# Sequence changes in a minibinder against methylmalonyl-CoA epimerase

The target was methylmalonyl-CoA epimerase.

Target sequence: MTIDHVAIVVKDLDATLRFYTETLGFTELYREVIYDQGVEAVGLKAGDSSVELLLPLNETSPVARYRGDAATKLHHTAYRVADIEAALRALKEKGVALIDERPRRGAHGNLIAFLHPKSTGGVLIELCQPSRTRSPE

Starting binder sequence: DDEDEEYFEEFKEFMRRFMRRNGRSGNLRQARMFLEMMEEGDEPLGYLLAHLWFKDDPEFREFFRRR

Modelled complex:
Amino acid sequence: MTIDHVAIVVKDLDATLRFYTETLGFTELYREVIYDQGVEAVGLKAGDSSVELLLPLNETSPVARYRGDAATKLHHTAYRVADIEAALRALKEKGVALIDERPRRGAHGNLIAFLHPKSTGGVLIELCQPSRTRSPE
Amino acid sequence: DDEDEEYFEEFKEFMRRFMRRNGRSGNLRQARMFLEMMEEGDEPLGYLLAHLWFKDDPEFREFFRRR
């Protein structure tokens, strides 16, 4: 299990993006608007992982309500697994609460599942199994 | 923020009605989970997950259309 990505909700995308690219030296991988989630997402390369910055499109966006008045807020961490069904079974046997007891489709054909924050100390954790057919990058 | 507080209260009441109307649906587990999450003090996170999970449900889409 390795880190796939970290997603962060931001208030000032330009300032935050400058910090990550110019000060920390990350490179931009993608930028897209996801209207049904009410966000603009910017992905930044961090080795074999990424940092995803989420800008709410407006103040009624669910991510805007989640961030509140903070300058930034952690949205979730995502961990890459080879076999998500086996990983979920193992976690369930250990008594970990699951939001998703079975995988569901995520972006790019990936399989994903969320763990319940009551088992993680309040952090929203995603497991992801990459698609065998990779999207262009 | 007073508007977010009122909106979240309206959403929680909507979810209670949804569960009463759909008492035999398999969707109740998820709706109950997110409502409990909102009631137990992580209101914005519970709302975020409910929005994500039920974004294609016709009743939830109608509620979200208001704001």

All structures and binding outcomes described here are computational predictions, not measurements.

## Trial 1: F8L and K55R

For F8L with K55R, the model expected binding to fall. In the starting design, F8 in the binder's first helix rested against target R65, while loop residue K55 only grazed target D36 and Q37. The variant could not be placed reliably on the target. Losing an aromatic face beside the arginine may have mattered, but the two changes were not separated.

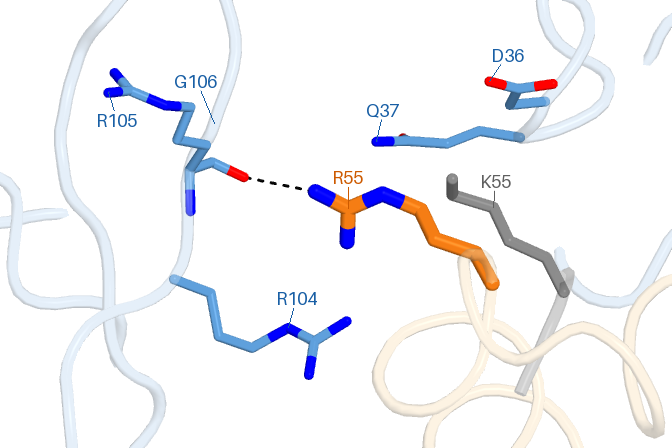
K55R near target D36, Q37 and R104, with the old side chain in gray, the new one in orange and target residues in blue. In every panel, a dashed line is a polar contact in that particular model; the text goes by what most predictions agree on, which may be fewer bonds.

## Trial 2: L48R and L52Q

When L48R and L52Q were modeled together, the complex was strongly destabilized. Both positions lay in the binder's third helix, where L48 nestled among target P62, V63, Y66 and H75, and L52 lightly touched target Q37, R104 and F114. No dependable pose emerged. A long, charged arginine was plausibly a poor fit for the largely nonpolar site around binder L48.

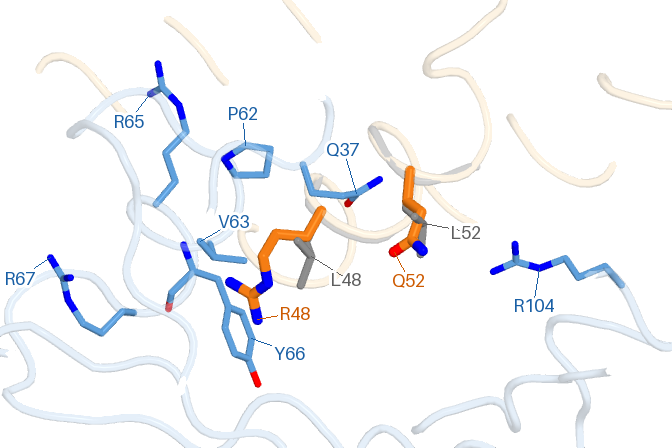
L48R and L52Q, with the variant laid onto the earlier design's pose, near target Q37, P62, V63, Y66 and R104.

## Trial 3: H51Q and K55E

Predicted binding by the H51Q/K55E variant trailed that of the parent sequence, still the starting design. H51, in the binder's third helix, had lain against target P62. Glutamine removed that ring, and K55E put a negative charge near target D36. Either could have been unfavorable, but the variant's placement was too uncertain to tell.

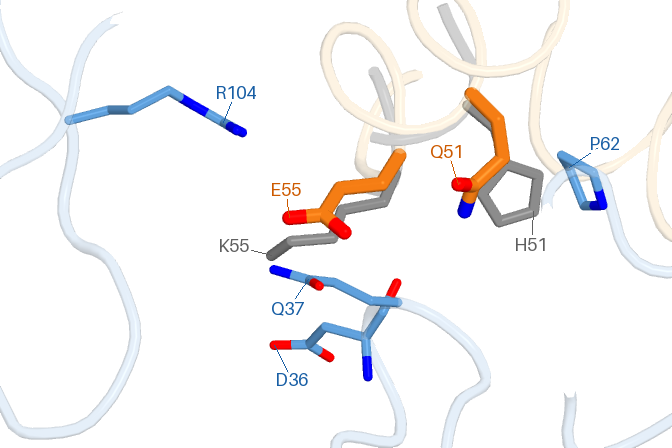
H51Q and K55E near target D36, Q37, P62 and R104.

## Trial 4: L52Q

For L52Q alone, the model expected binding to rise. Where leucine had made only glancing contacts, glutamine settled against target Q37, suggesting that this partly polar site could make better use of a polar side chain. The gain came even though binder R29 lost a hydrogen bond to the target I99 backbone and binder W53 eased away from target D100 and R104. The result also pointed to L48R as the damaging change in trial 2. L52Q was carried into the parent sequence.

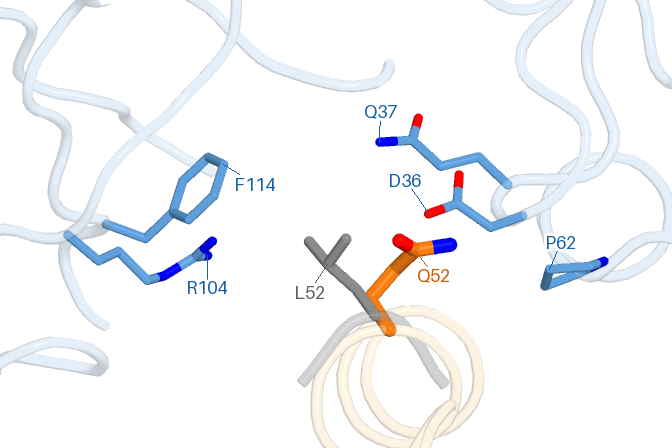
L52Q near target D36, Q37, P62, R104 and F114.

## Trial 5: W53Y and K55N

When W53Y and K55N were modeled together, the complex was stabilized. W53, in the binder's third helix, had been only loosely engaged. Tyrosine fitted against target I99, D100, R104 and F114 and formed a hydrogen bond with D100, its ring and hydroxyl apparently suiting this mixed nonpolar and charged patch.

Binder R29 also regained its bond to the target I99 backbone, and binder Q30 gained one to target D100. Binder N55 made less contact with target D36 than the lysine had. The contacts suggested tyrosine as the main contributor, although it was not tested alone. Both changes were kept.

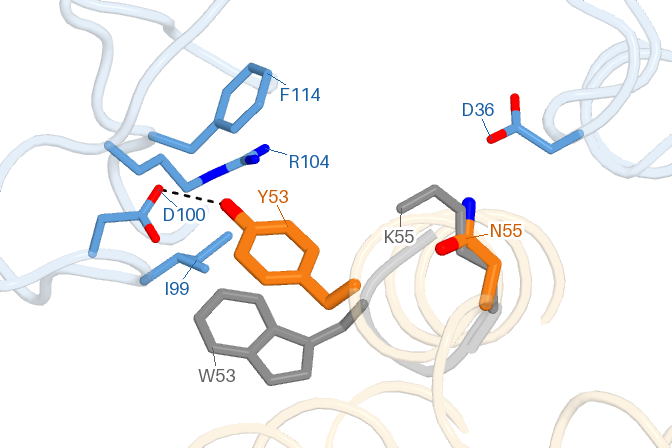
W53Y and K55N near target D36, I99, D100, R104 and F114.

## Trial 6: R29T and M33F

Predicted binding by the R29T/M33F variant fell far behind that of the parent sequence. From the binder's second helix, R29 had hydrogen-bonded to the backbone of target L98 and I99 and formed a salt bridge with target E101. The short threonine kept none of these contacts, a likely source of the decline.

Binder F33 retained the methionine's contacts with target I99 and H116 and added L98. Elsewhere, binder E36 gained a salt bridge with target K118, and binder L45 lost contact with target P117.

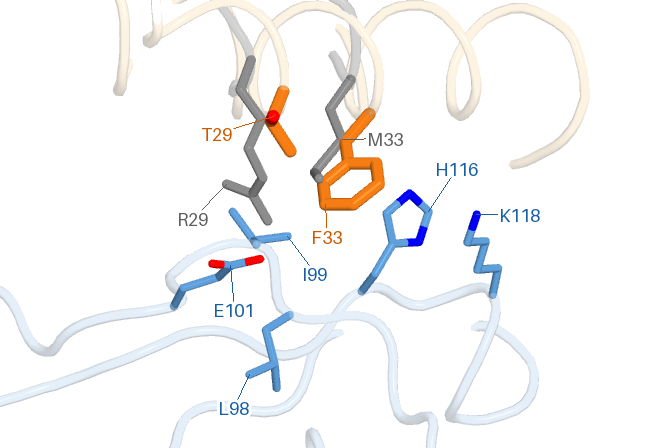
M33F and R29T near target L98, I99, E101, H116 and K118.

## Trial 7: Y47W and Y53E

For Y47W with Y53E, the model expected binding to fall sharply, and it gave no trustworthy arrangement of the complex. Y47, in the binder's third helix, had leaned on target P62 and R65, where tryptophan may have been too bulky. Y53E replaced a well-seated ring with a negative charge close to target D100. The share of each change remained unresolved.

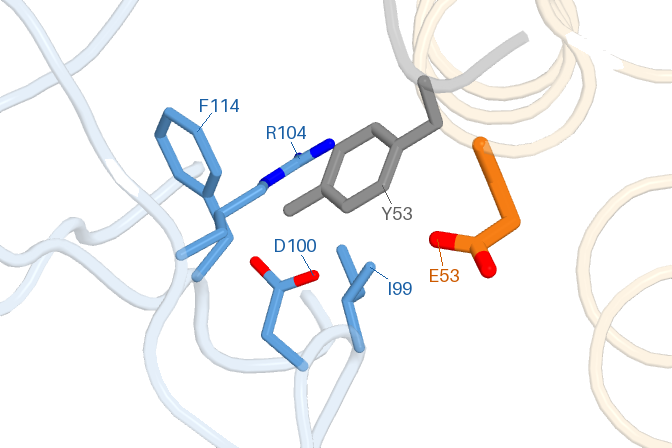
Y53E near target I99, D100, R104 and F114.

## Trial 8: Q30K and Y53V

When Q30K and Y53V were modeled together, the complex was destabilized. Q30, in the binder's second helix, had hydrogen-bonded to target D100 and the I99 backbone. Lysine traded these bonds for a salt bridge with D100, but brought its positive charge close to target R104. Binder V53 only brushed that arginine, giving up the tyrosine's broad contact and hydrogen bond.

Binder L45 lost contact with target P117, while binder L49 reached target F114 and binder Q52 bonded to target R104. The new interactions apparently did not make up for the losses.

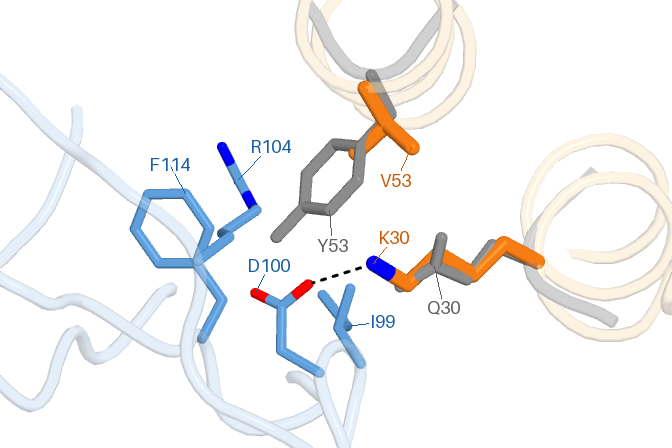
Q30K and Y53V near target I99, D100, R104 and F114.

## Trial 9: F34L

Predicted binding by the F34L variant was weaker than that of the parent sequence. F34, in the binder's second helix, had pressed against target I99, whereas leucine made no lasting contact with the target. New contacts from binder M33 to target L98 and from binder L49 to target F114 did not compensate. This single change suggested that the position needed the reach of the ring as well as hydrophobicity.

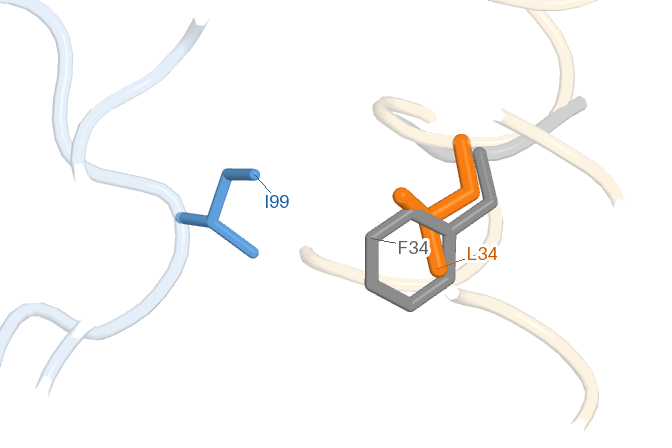
F34L near target I99.

## Trial 10: Y47R and L49A

For Y47R with L49A, the model expected binding to drop steeply. Y47R exchanged the ring lying on target P62 and R65 for a charge that could repel the arginine. L49A shortened a side chain in the binder's third helix that had met target L124. Both were plausible liabilities, but the pose was too uncertain to distinguish them.

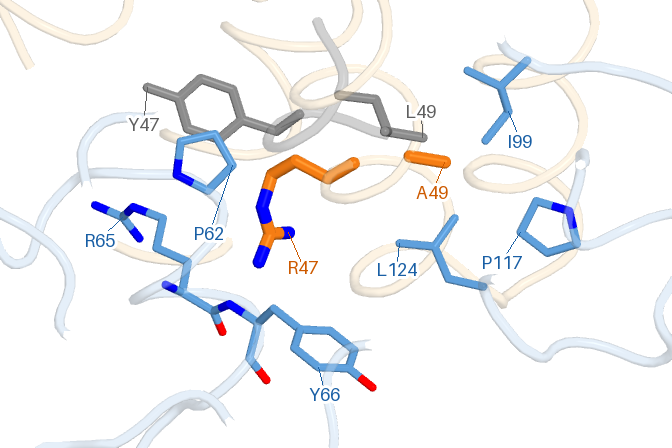
Y47R and L49A near target P62, R65, Y66, I99, P117 and L124.

## Trial 11: D42V and Q52N

When D42V and Q52N were modeled together, the complex lost stability. Binder loop position 42 had no persistent target contact with either residue. Binder N52 kept the glutamine's faint contacts with target Q37 and R104 but no longer reached F114, and binder L49 gained contact with target I99. These small shifts did not clearly explain the decline, and an effect of valine on the binder's own loop remained possible.

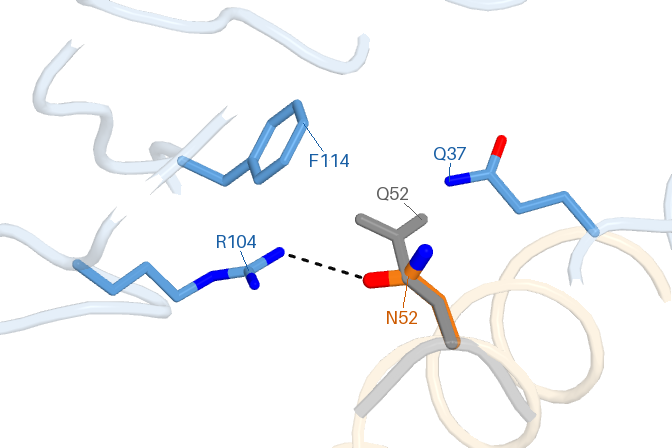
Q52N near target Q37, R104 and F114.

## Trial 12: Y7F and L45Y

Predicted binding by the Y7F/L45Y variant lagged far behind that of the parent sequence. In the binder's first helix, F7 lay against target R65 as the tyrosine had. In the third, Y45 retained the leucine's contacts with target Y66 and P117, added L124, and hydrogen-bonded to the backbone of target H75 and L124. Binder L49 also gained contact with target I99.

The added contacts did not account for the outcome. Crowding by the larger side chain at binder position 45 was one possibility, though the hydroxyl lost at position 7 could also have mattered.

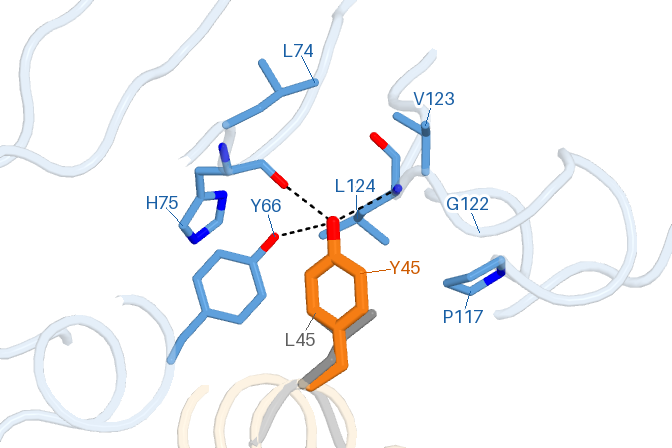
L45Y near target Y66, H75, P117, G122 and L124.

## Trial 13: M19I and Q52D

For M19I with Q52D, the model expected binding to rise. Binder Q52 had been only marginally in contact with target Q37, R104 and F114, whereas aspartate formed a salt bridge with R104. Binder Y53 added a hydrogen bond to the same arginine, and binder L45 and L49 gained contacts with target L124 and I99, respectively.

Because the similarly sized asparagine had formed no such pairing in trial 11, charge seemed the likely advantage. Position 19, in the binder's first helix, made no steady target contact before or after, but an indirect contribution could not be excluded. Both changes entered the parent sequence.

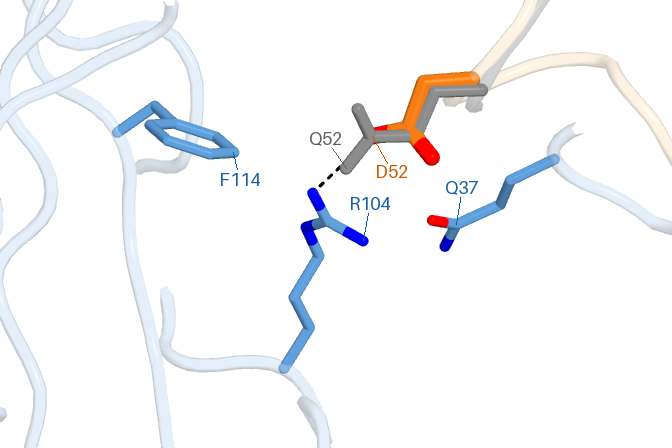
Q52D near target Q37, R104 and F114.

## Trial 14: N55R

When N55R was modeled, the stability of the complex was essentially unaffected. Like the asparagine, arginine in this binder loop only skimmed target D36, and it formed no salt bridge. Its tolerance here hinted that F8L had been the costly change in trial 1, although the surrounding sequence differed. N55 was retained.

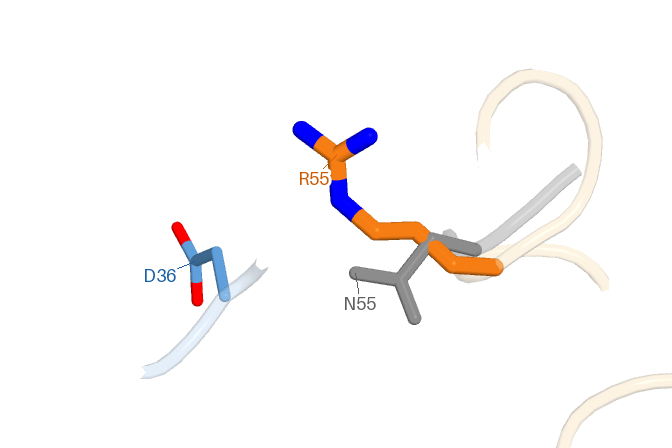
N55R near target D36.

## Trial 15: N55K

Predicted binding by the N55K variant resembled that of the parent sequence. The restored lysine made fuller contact with target D36, without evident benefit. This supported W53Y as the source of the gain in trial 5, and the parent sequence again kept N55.

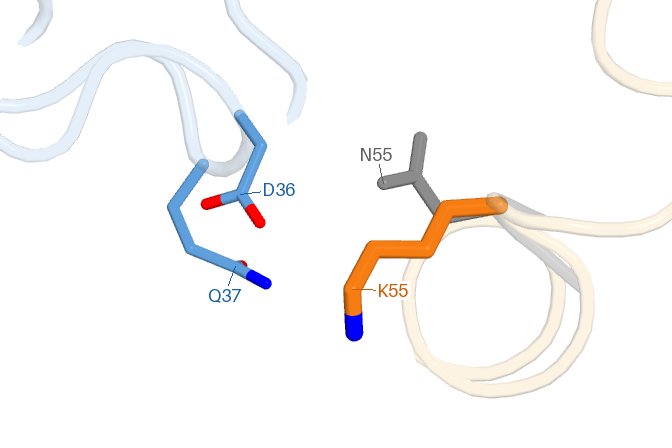
N55K near target D36 and Q37.

## Trial 16: M33F

For M33F alone, the model expected binding to fall. Phenylalanine touched target I99 and H116 just as methionine had, so the contacts offered no explanation. A flexible side chain may have conformed to this surface better than a rigid ring. The decline was smaller than in trial 6, consistent with an additional cost from R29T there.

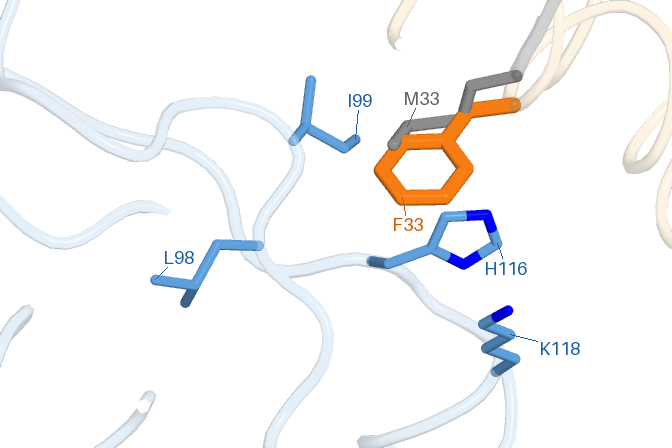
M33F near target L98, I99, H116 and K118.

## Trial 17: M33Y and Y47D

When M33Y and Y47D were modeled together, the complex was greatly destabilized. Binder Y33 still met target I99 and H116, but again put a ring in place of methionine. Binder D47 formed a salt bridge with target R65 while giving up the tyrosine's packing against P62 and R65.

Binder D4 lost its own salt bridge to that arginine, though it stayed in contact, so one ion pair merely replaced another. Binder L45 and L49 lost their contacts with target L124 and I99, respectively. A hydrogen bond from binder Y7 to target R65 and closer contact between binder Q30 and target I99 evidently did not offset the losses. Neither change was kept.

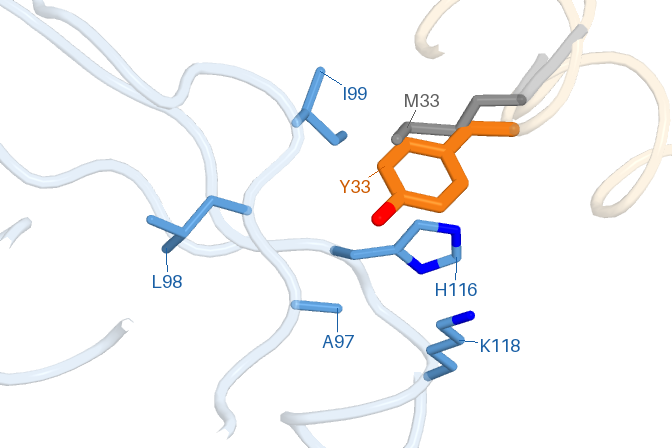
M33Y near target L98, I99, H116 and K118.

## Final design and the preferences of the target

The best design overall came from trial 13 and differed from the start by M19I, L52D, W53Y and K55N. It was predicted to bind far better than the starting design, with a confidently modeled interface.

Final binder sequence: DDEDEEYFEEFKEFMRRFIRRNGRSGNLRQARMFLEMMEEGDEPLGYLLAHDYFNDDPEFREFFRRR

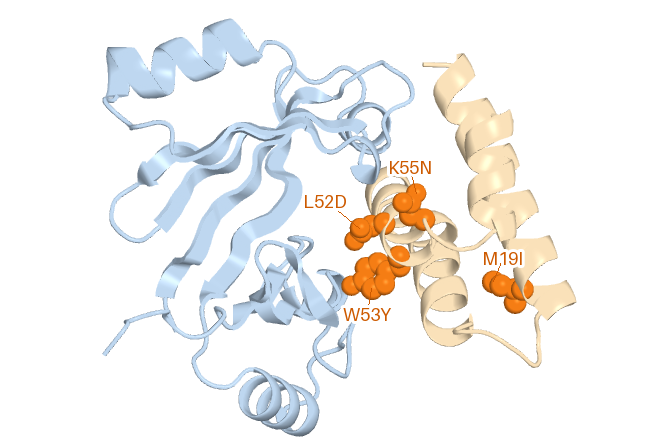
The final complex, with the target in pale blue, the binder in pale orange and the side chains that differ from the start as orange spheres.

The predictions favored a nonpolar center on the binder's third helix, with leucines at positions 45, 48 and 49 covering target P62, V63, Y66, H75, I99, P117 and L124. Beside it, the rings of binder Y7, F8, Y47 and H51 lay over target P62 and R65, and binder D4 paired with R65. On the second helix, the predictions favored a flexible methionine at 33 and an aromatic ring at 34 against target I99, with binder R29 and Q30 supplying hydrogen bonds to the target's L98–D100 loop.

The predicted gains centered on target D100 and R104, where the preferred binder residues were aspartate at 52, pairing with the arginine, and tyrosine at 53, packing against and hydrogen-bonding to both. Binder position 55 accepted asparagine, lysine or arginine about equally.

The predictions argued against a ring at binder position 33 or leucine at 34. Less directly, since the evidence came from paired changes, they disfavored charge at 47 or 48, a ring at 45, shorter side chains at 8, 29 or 49, and loss of the ring at 53. Extra salt bridges or hydrogen bonds brought no predicted advantage in variants that also gave up well-seated side chains.